Student: The target is the curli-like amyloid fiber formation chaperone CsgH, from unclassified Caballeronia.

Target sequence: MIAFSDVAVSFDVTSANGSIRVVPYVVSVYDTGLDYDLHVLKSGASGTSNVSQSGSLHLRGGESRAVSTLAVSSAKGEACKVSITLMQAGRVIRTVSTDCGTGSAYQATR

Starting antibody Fv: VH: QVQLVQSGAEVKKPGASVKVSCKASGYTFTMNNINWMRQAPGQGLEWMGWIVTRVDIKKYADKFQGRVTFTLDTSISTAYMELSRLRSDDTAVYYCARDARTGEGVLDYWGQGTLVTVSS VL: DVVMTQSPLSLPVTLGQPASISCRSSQSLLDYDGENLLHWYLQKPGQSPQLLIYKASNRASGVPDRFSGSGSGTDFTLKISRVEAEDVGVYYCMQGLQQPYTFGQGTKLEIK

Backbone model:
Amino acid sequence: MIAFSDVAVSFDVTSANGSIRVVPYVVSVYDTGLDYDLHVLKSGASGTSNVSQSGSLHLRGGESRAVSTLAVSSAKGEACKVSITLMQAGRVIRTVSTDCGTGSAYQATR
Amino acid sequence: QVQLVQSGAEVKKPGASVKVSCKASGYTFTMNNINWMRQAPGQGLEWMGWIVTRVDIKKYADKFQGRVTFTLDTSISTAYMELSRLRSDDTAVYYCARDARTGEGVLDYWGQGTLVTVSS
Amino acid sequence: DVVMTQSPLSLPVTLGQPASISCRSSQSLLDYDGENLLHWYLQKPGQSPQLLIYKASNRASGVPDRFSGSGSGTDFTLKISRVEAEDVGVYYCMQGLQQPYTFGQGTKLEIK
Repeated sequence: MIAFSDVAVSFDVTSANGSIRVVPYVVSVYDTGLDYDLHVLKSGASGTSNVSQSGSLHLRGGESRAVSTLAVSSAKGEACKVSITLMQAGRVIRTVSTDCGTGSAYQATR
Repeated sequence: QVQLVQSGAEVKKPGASVKVSCKASGYTFTMNNINWMRQAPGQGLEWMGWIVTRVDIKKYADKFQGRVTFTLDTSISTAYMELSRLRSDDTAVYYCARDARTGEGVLDYWGQGTLVTVSS
Repeated sequence: DVVMTQSPLSLPVTLGQPASISCRSSQSLLDYDGENLLHWYLQKPGQSPQLLIYKASNRASGVPDRFSGSGSGTDFTLKISRVEAEDVGVYYCMQGLQQPYTFGQGTKLEIK
């Protein structure tokens, strides 16, 4: 069973032409399989958007794996949050979130 | 063109520490793991561990666990390896190398090596 | 740890003749994608190692086509079709499947 400290997530967040692109990268110290739930929540004057995806990964130790590429519309003043939950055998290992609003730049979390 | 340039040779006494730098250029530093190896005089290659430059995830070979520390300064595209409590059998050339893809051990570019000599 | 065993350890060769180096691993190097994580490096005299072949059979950028790799699972071979003077050095196989990553003992290629 992989520990909380054995995995990390990094988000690449970019925006251009009214679109926010988010790419979560997952890394593990050990060769392992993981399940994930990925959520994008946007809210603003035009309403709420909630995009979700789930799936499975197999990682080699030290491999940085792009989980998915998420593209959502971007509007001034719009709140945007991306969360990924990593699981193994039904157990939550780690949940990591980032802001994805206009002008966001992001660093990795573990 | 991809290049890894290491710090210069060091002479140390037993019990001291050494810190070797590895400055990368010609690629996006955070896209590739950095691996550390050493080679004792007249001997083969020995893997010491890797660091993922995108996130704070590291792996040390068990032999070096507790004596080696890998660090980064991403603002200057530089990886560091520090080895403590040196002993004479730590005399070796230390290499950094880039993993061409993350987690496969495909070491496509190597630094020039740093000789560390440990003697009384 | 995965043990990597090379043979021969010393390989004197006449210029222009073929050379062959064997590498055997103590366990299969196939990953879950069916790739063999076995790599070959050459260390020329006084130089850092340089990548020759990755994933058993793929030539690295700039490596002449006289170098080829083959094998799968536990048995791998590096071949040089016609040895040139610049091929002198120590050849290492390395597995990248399990940590610690491990190298063979090296094969020293020399011109007779």

Tutor: All structures and binding outcomes here are computed predictions, not measurements.

Student: Numbering each chain sequentially, with H: and L: marking the binder's heavy and light chains, is binding lost with Y to L at position L:32?

Tutor: No, it's predicted to be preserved, and the starting design remains the reference, our best so far. L:Y32 lies against target H58 and R60, hydrogen bonding to R60, E63 and the H58 backbone. Leucine keeps no steady contact, and the L:D33 salt bridge to R60 goes too, while H:I57 gains target V7. The tyrosine seems dispensable here.

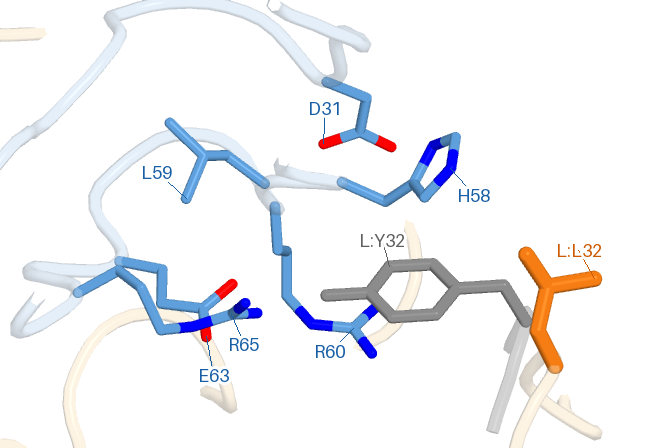
Y to L at position L:32, with the old side chain gray, the new one orange, and target residues including H58, R60 and E63 blue. Dashes in these pictures mark polar contacts in a single prediction; the description keeps to bonds found in a majority of the models.

Student: Does R to Q at position H:54 make this a weaker binder?

Tutor: Yes, far weaker in the prediction, so the reference stays. H:R54 forms a salt bridge with target D12, hydrogen bonds to S10, and rests against S10 and Y25. With glutamine, the binder cannot be placed reliably. The shorter, neutral side chain probably removes an important anchor.

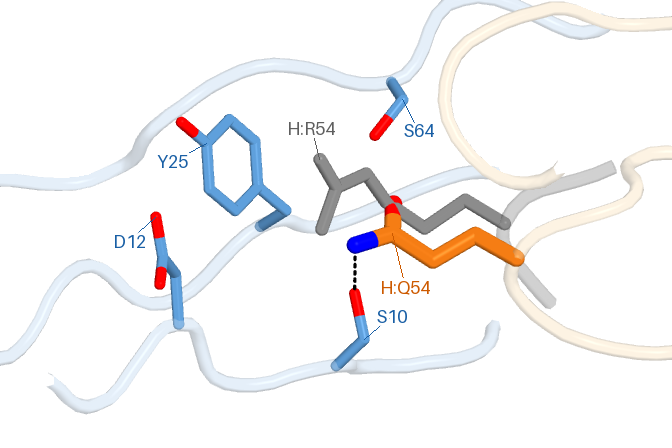
R to Q at position H:54, beside target S10, D12 and Y25.

Student: With R replacing D at position L:33, is the variant stronger or weaker than the reference?

Tutor: Stronger, as modelled, and it becomes the reference. The aspartate had a salt bridge to target R60, which the arginine only grazes. H:E104 and L:D31 also lose their bridges to R60, but the backbones of L:G96 and L:L97 gain hydrogen bonds to it. R60 may be better accommodated by backbone than by those acidic side chains.

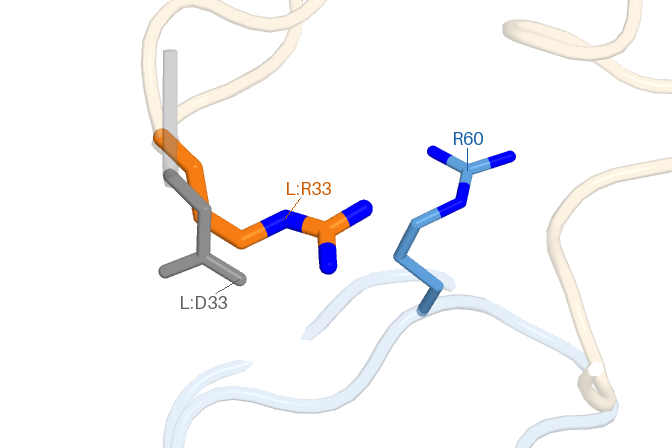
D to R at position L:33, beside target R60.

Student: What do T to K at position H:30 and I to L at position H:57 do to affinity?

Tutor: They raise predicted affinity, and both carry forward. H:T30 had no stable contact, whereas lysine forms a salt bridge with target D12. H:L57 keeps isoleucine's packing against target V27 and V29, trading A8 for S28. The added charge pair is a plausible cause, but neither replacement is tested alone.

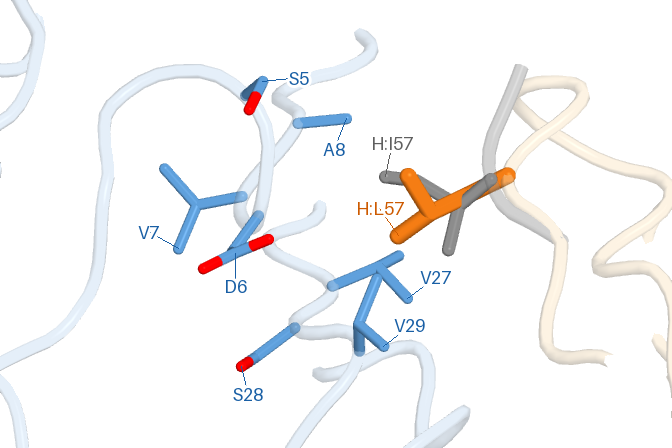
I to L at position H:57, near target A8, V27, S28 and V29.

Student: Tell me whether W to M at position H:50 with V to W at position H:52 improves affinity.

Tutor: No, predicted affinity drops sharply, and neither is kept. H:W50 covers target V29, G61 and G62, while H:V52 fits against V27 and G62. The variant has no dependable pose. Glycines let a flat ring approach closely, so removing that ring and adding bulk nearby may spoil the fit.

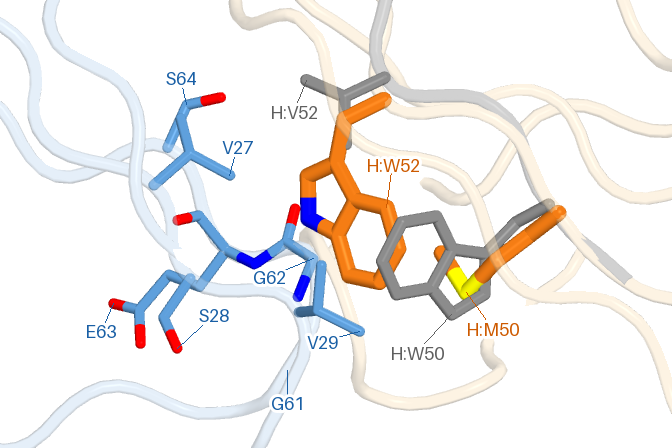
W to M at position H:50 and V to W at position H:52, overlaid on the reference pose near target V27, V29, G61 and G62.

Student: Label L to T at position H:57 with T to Q at position H:102 as gain, loss or neutral.

Tutor: Neutral for predicted binding, so the reference stands. H:T57 retains target V27 but gives up S28 and V29. H:T102 sat against target E63, whereas glutamine only brushes that loop. H:R54 gains a hydrogen bond to target S64, perhaps offsetting the reduced packing.

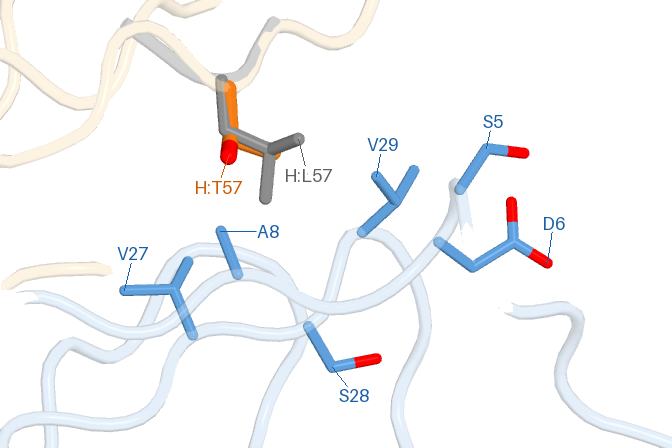
L to T at position H:57, near target V27, S28 and V29.

Student: Is binding lost with W to S at position H:50 and R to Y at position H:54?

Tutor: Yes, computed binding declines steeply, and both are discarded. No trustworthy pose emerges. Serine is probably too small to cover target V29, G61 and G62 as tryptophan does, and tyrosine lacks arginine's charge for pairing with D12. Either or both could be responsible.

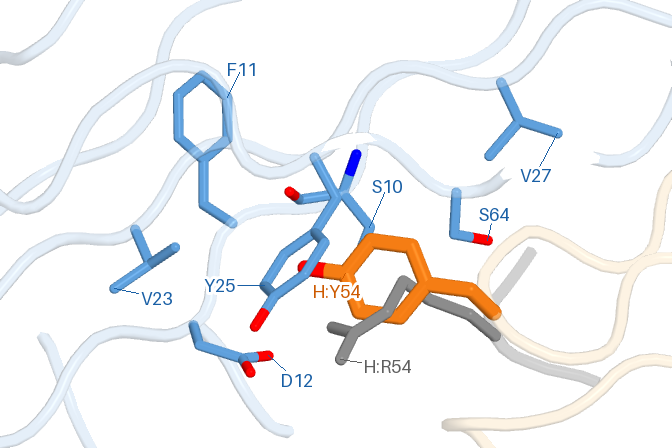
R to Y at position H:54, overlaid on the reference pose near target S10, D12 and Y25.

Student: Do N to H at position H:32 and K to T at position H:58 weaken the binder?

Tutor: No, it's predicted to be stronger, and this variant becomes the reference. Neither residue at H:32 steadily touches the target, and both lysine and threonine at H:58 merely skim target V29. The contacts don't explain this gain.

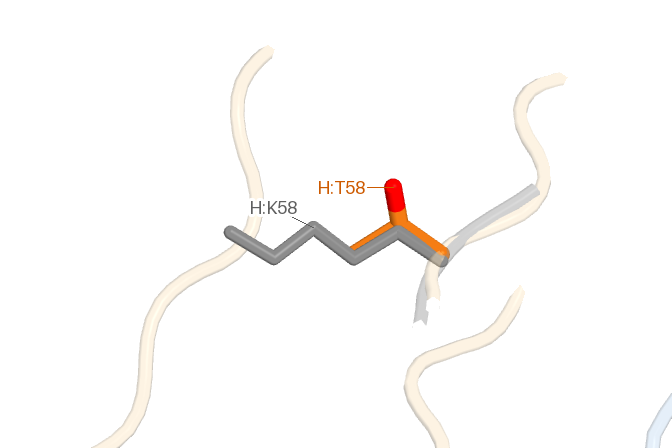
K to T at position H:58, with no target residue close enough to draw.

Student: Which describes T to I at position H:28 with E to D at position L:35, stronger or weaker?

Tutor: Neither; it's expected to bind about equally, leaving the reference unchanged. Isoleucine keeps threonine's contact with target R110 and adds T109, while neither acid at L:35 engages the target. Extra packing at the end of the target chain appears to offer little.

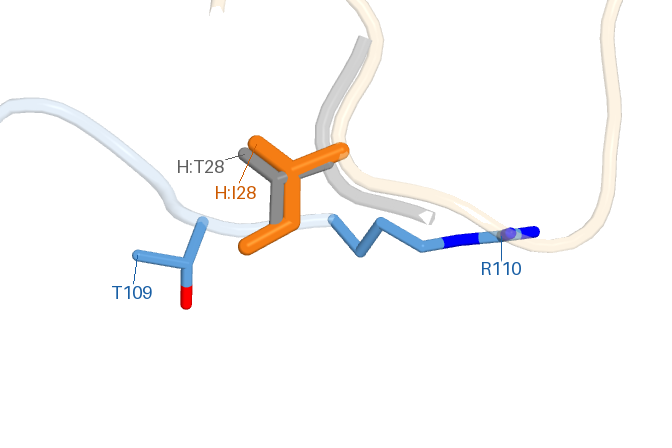
T to I at position H:28, beside target T109 and R110.

Student: What happens to affinity with V to W at position H:55 and L to W at position H:57?

Tutor: Modelled affinity falls a long way, so the reference holds. There, H:V55 and H:L57 both nestle against target A8 and V27, with the leucine also reaching V29. The variant's placement is too uncertain to assign contacts. This patch is hydrophobic, but probably lacks room for both tryptophans.

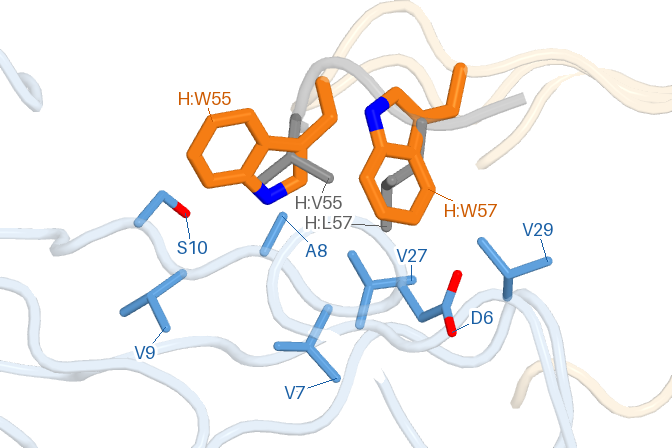
V to W at position H:55 and L to W at position H:57, near target A8, V27 and V29.

Student: Does affinity improve with L to V at position L:97 and Q to K at position L:98?

Tutor: No, predicted affinity is steady, and neither is adopted. L:V97 loses leucine's backbone hydrogen bond to target R60 and only grazes target D31. L:K98 gives up glutamine's faint contact with R60. That particular backbone bond seems expendable.

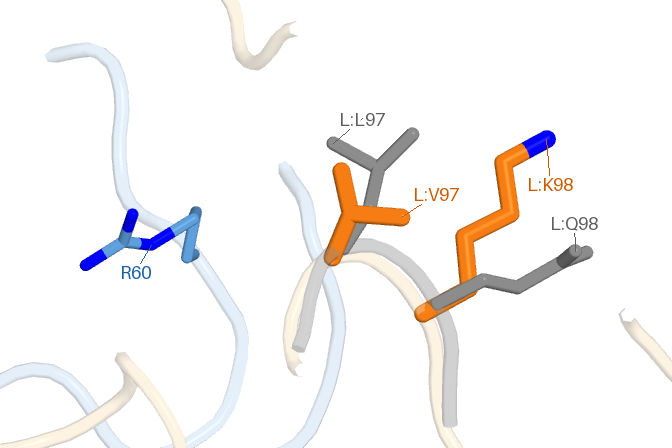
L to V at position L:97 and Q to K at position L:98, beside target R60.

Student: Is R to Q at position H:54 with Q to E at position L:99 a gain, a loss or neutral?

Tutor: A predicted loss, so the reference remains. H:Q54 still lies against target S10 and Y25 and hydrogen bonds to S10 and D12, but arginine's salt bridge is gone. L:E99 loses glutamine's hydrogen bond to the target G61 backbone. Elsewhere, H:M31 gains target Y25 and H:W50 loses V29. The drop is milder than with H:Q54 earlier, possibly because H:K30 now also pairs with D12.

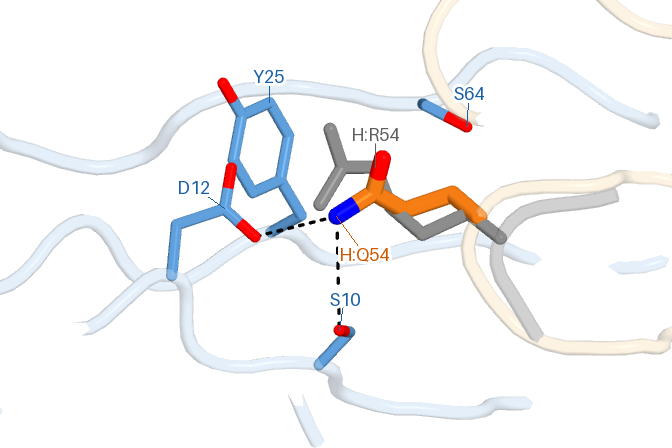
R to Q at position H:54, near target S10, D12, Y25 and S64.

Student: Is binding lost with R to K at position H:54 and Y to R at position L:101?

Tutor: Yes, predicted binding declines greatly, and neither carries forward. H:K54 keeps the bridge to target D12 and contact with Y25, exchanging S10 for S64. Either residue at L:101 scarcely reaches target G61. Meanwhile, target R60 loses its hydrogen bonds to the H:G103, L:G96 and L:L97 backbones, returns to H:E104 and L:D31, and sits near the like-charged L:R33. That rearrangement may be costly, so lysine alone cannot be blamed.

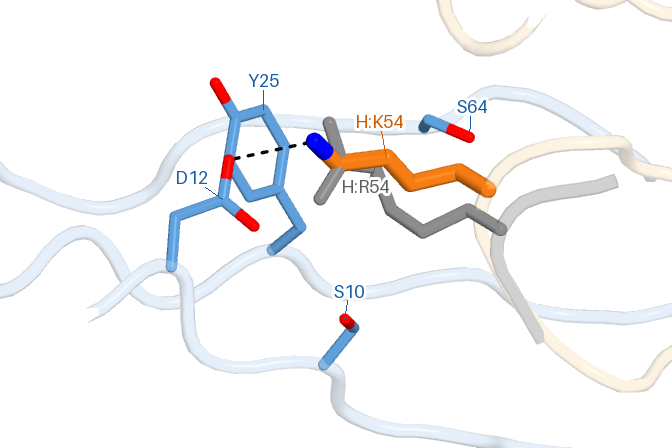
R to K at position H:54, near target S10, D12, Y25 and S64.

Student: Do T to Q at position H:28 and T to Y at position H:102 make a weaker binder?

Tutor: Yes, weaker by prediction, and the reference is retained. H:Q28 loses threonine's packing against target R110. H:Y102 still contacts target E63 and S64, but without threonine's hydrogen bond to the S64 backbone, and H:W50 loses V29. The large ring may fit this loop poorly, though either replacement could contribute.

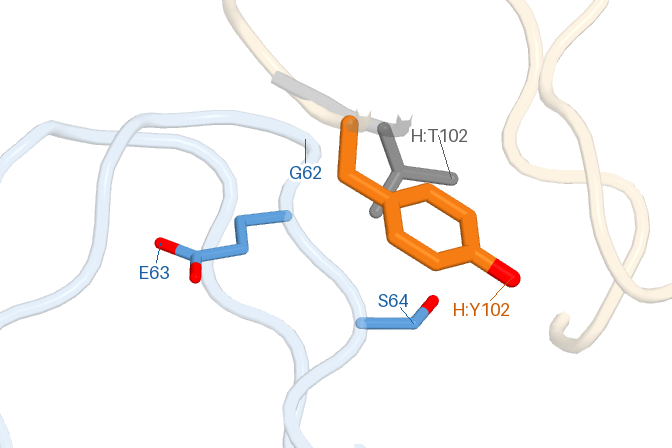
T to Y at position H:102, beside target G62, E63 and S64.

Student: Which design is best overall?

Tutor: The one carrying L:R33, H:K30, H:L57, H:H32 and H:T58. It has a confidently modelled interface and is predicted to bind far better than the start.

Its sequence: VH: QVQLVQSGAEVKKPGASVKVSCKASGYTFKMHNINWMRQAPGQGLEWMGWIVTRVDLTKYADKFQGRVTFTLDTSISTAYMELSRLRSDDTAVYYCARDARTGEGVLDYWGQGTLVTVSS VL: DVVMTQSPLSLPVTLGQPASISCRSSQSLLDYRGENLLHWYLQKPGQSPQLLIYKASNRASGVPDRFSGSGSGTDFTLKISRVEAEDVGVYYCMQGLQQPYTFGQGTKLEIK

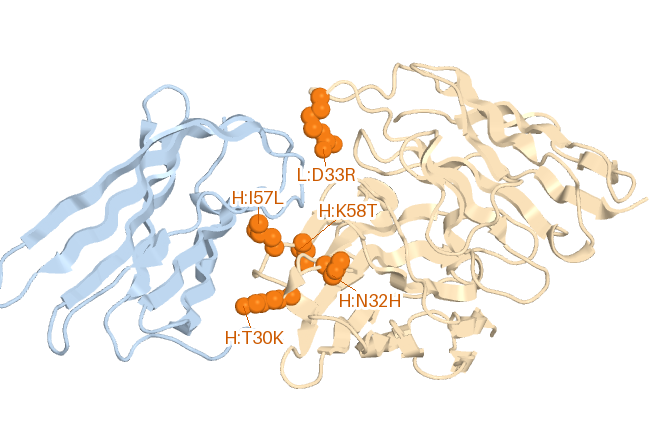
The final complex, with the target pale blue, the binder pale orange, and side chains differing from the start as orange spheres.

Student: What does this target want from a binder?

Tutor: The predictions favor positive charge at target D12, from H:R54, which also lies against S10 and Y25, and probably from H:K30. They favor modest aliphatic side chains at H:52, H:55 and H:57 over target A8, V27 and V29, with tryptophan at H:50 against G61 and G62. Polar H:N33, L:Q99 and H:T102 hydrogen bond to that target loop's backbone, while target R60 appears better served by binder backbone than by clustered acids.

They disfavor giving up H:R54, losing the H:W50 ring, crowding the hydrophobic patch with tryptophans, and possibly arginine at L:101 or tyrosine at H:102. Of those warnings, only the one for H:R54 has support from a replacement made alone.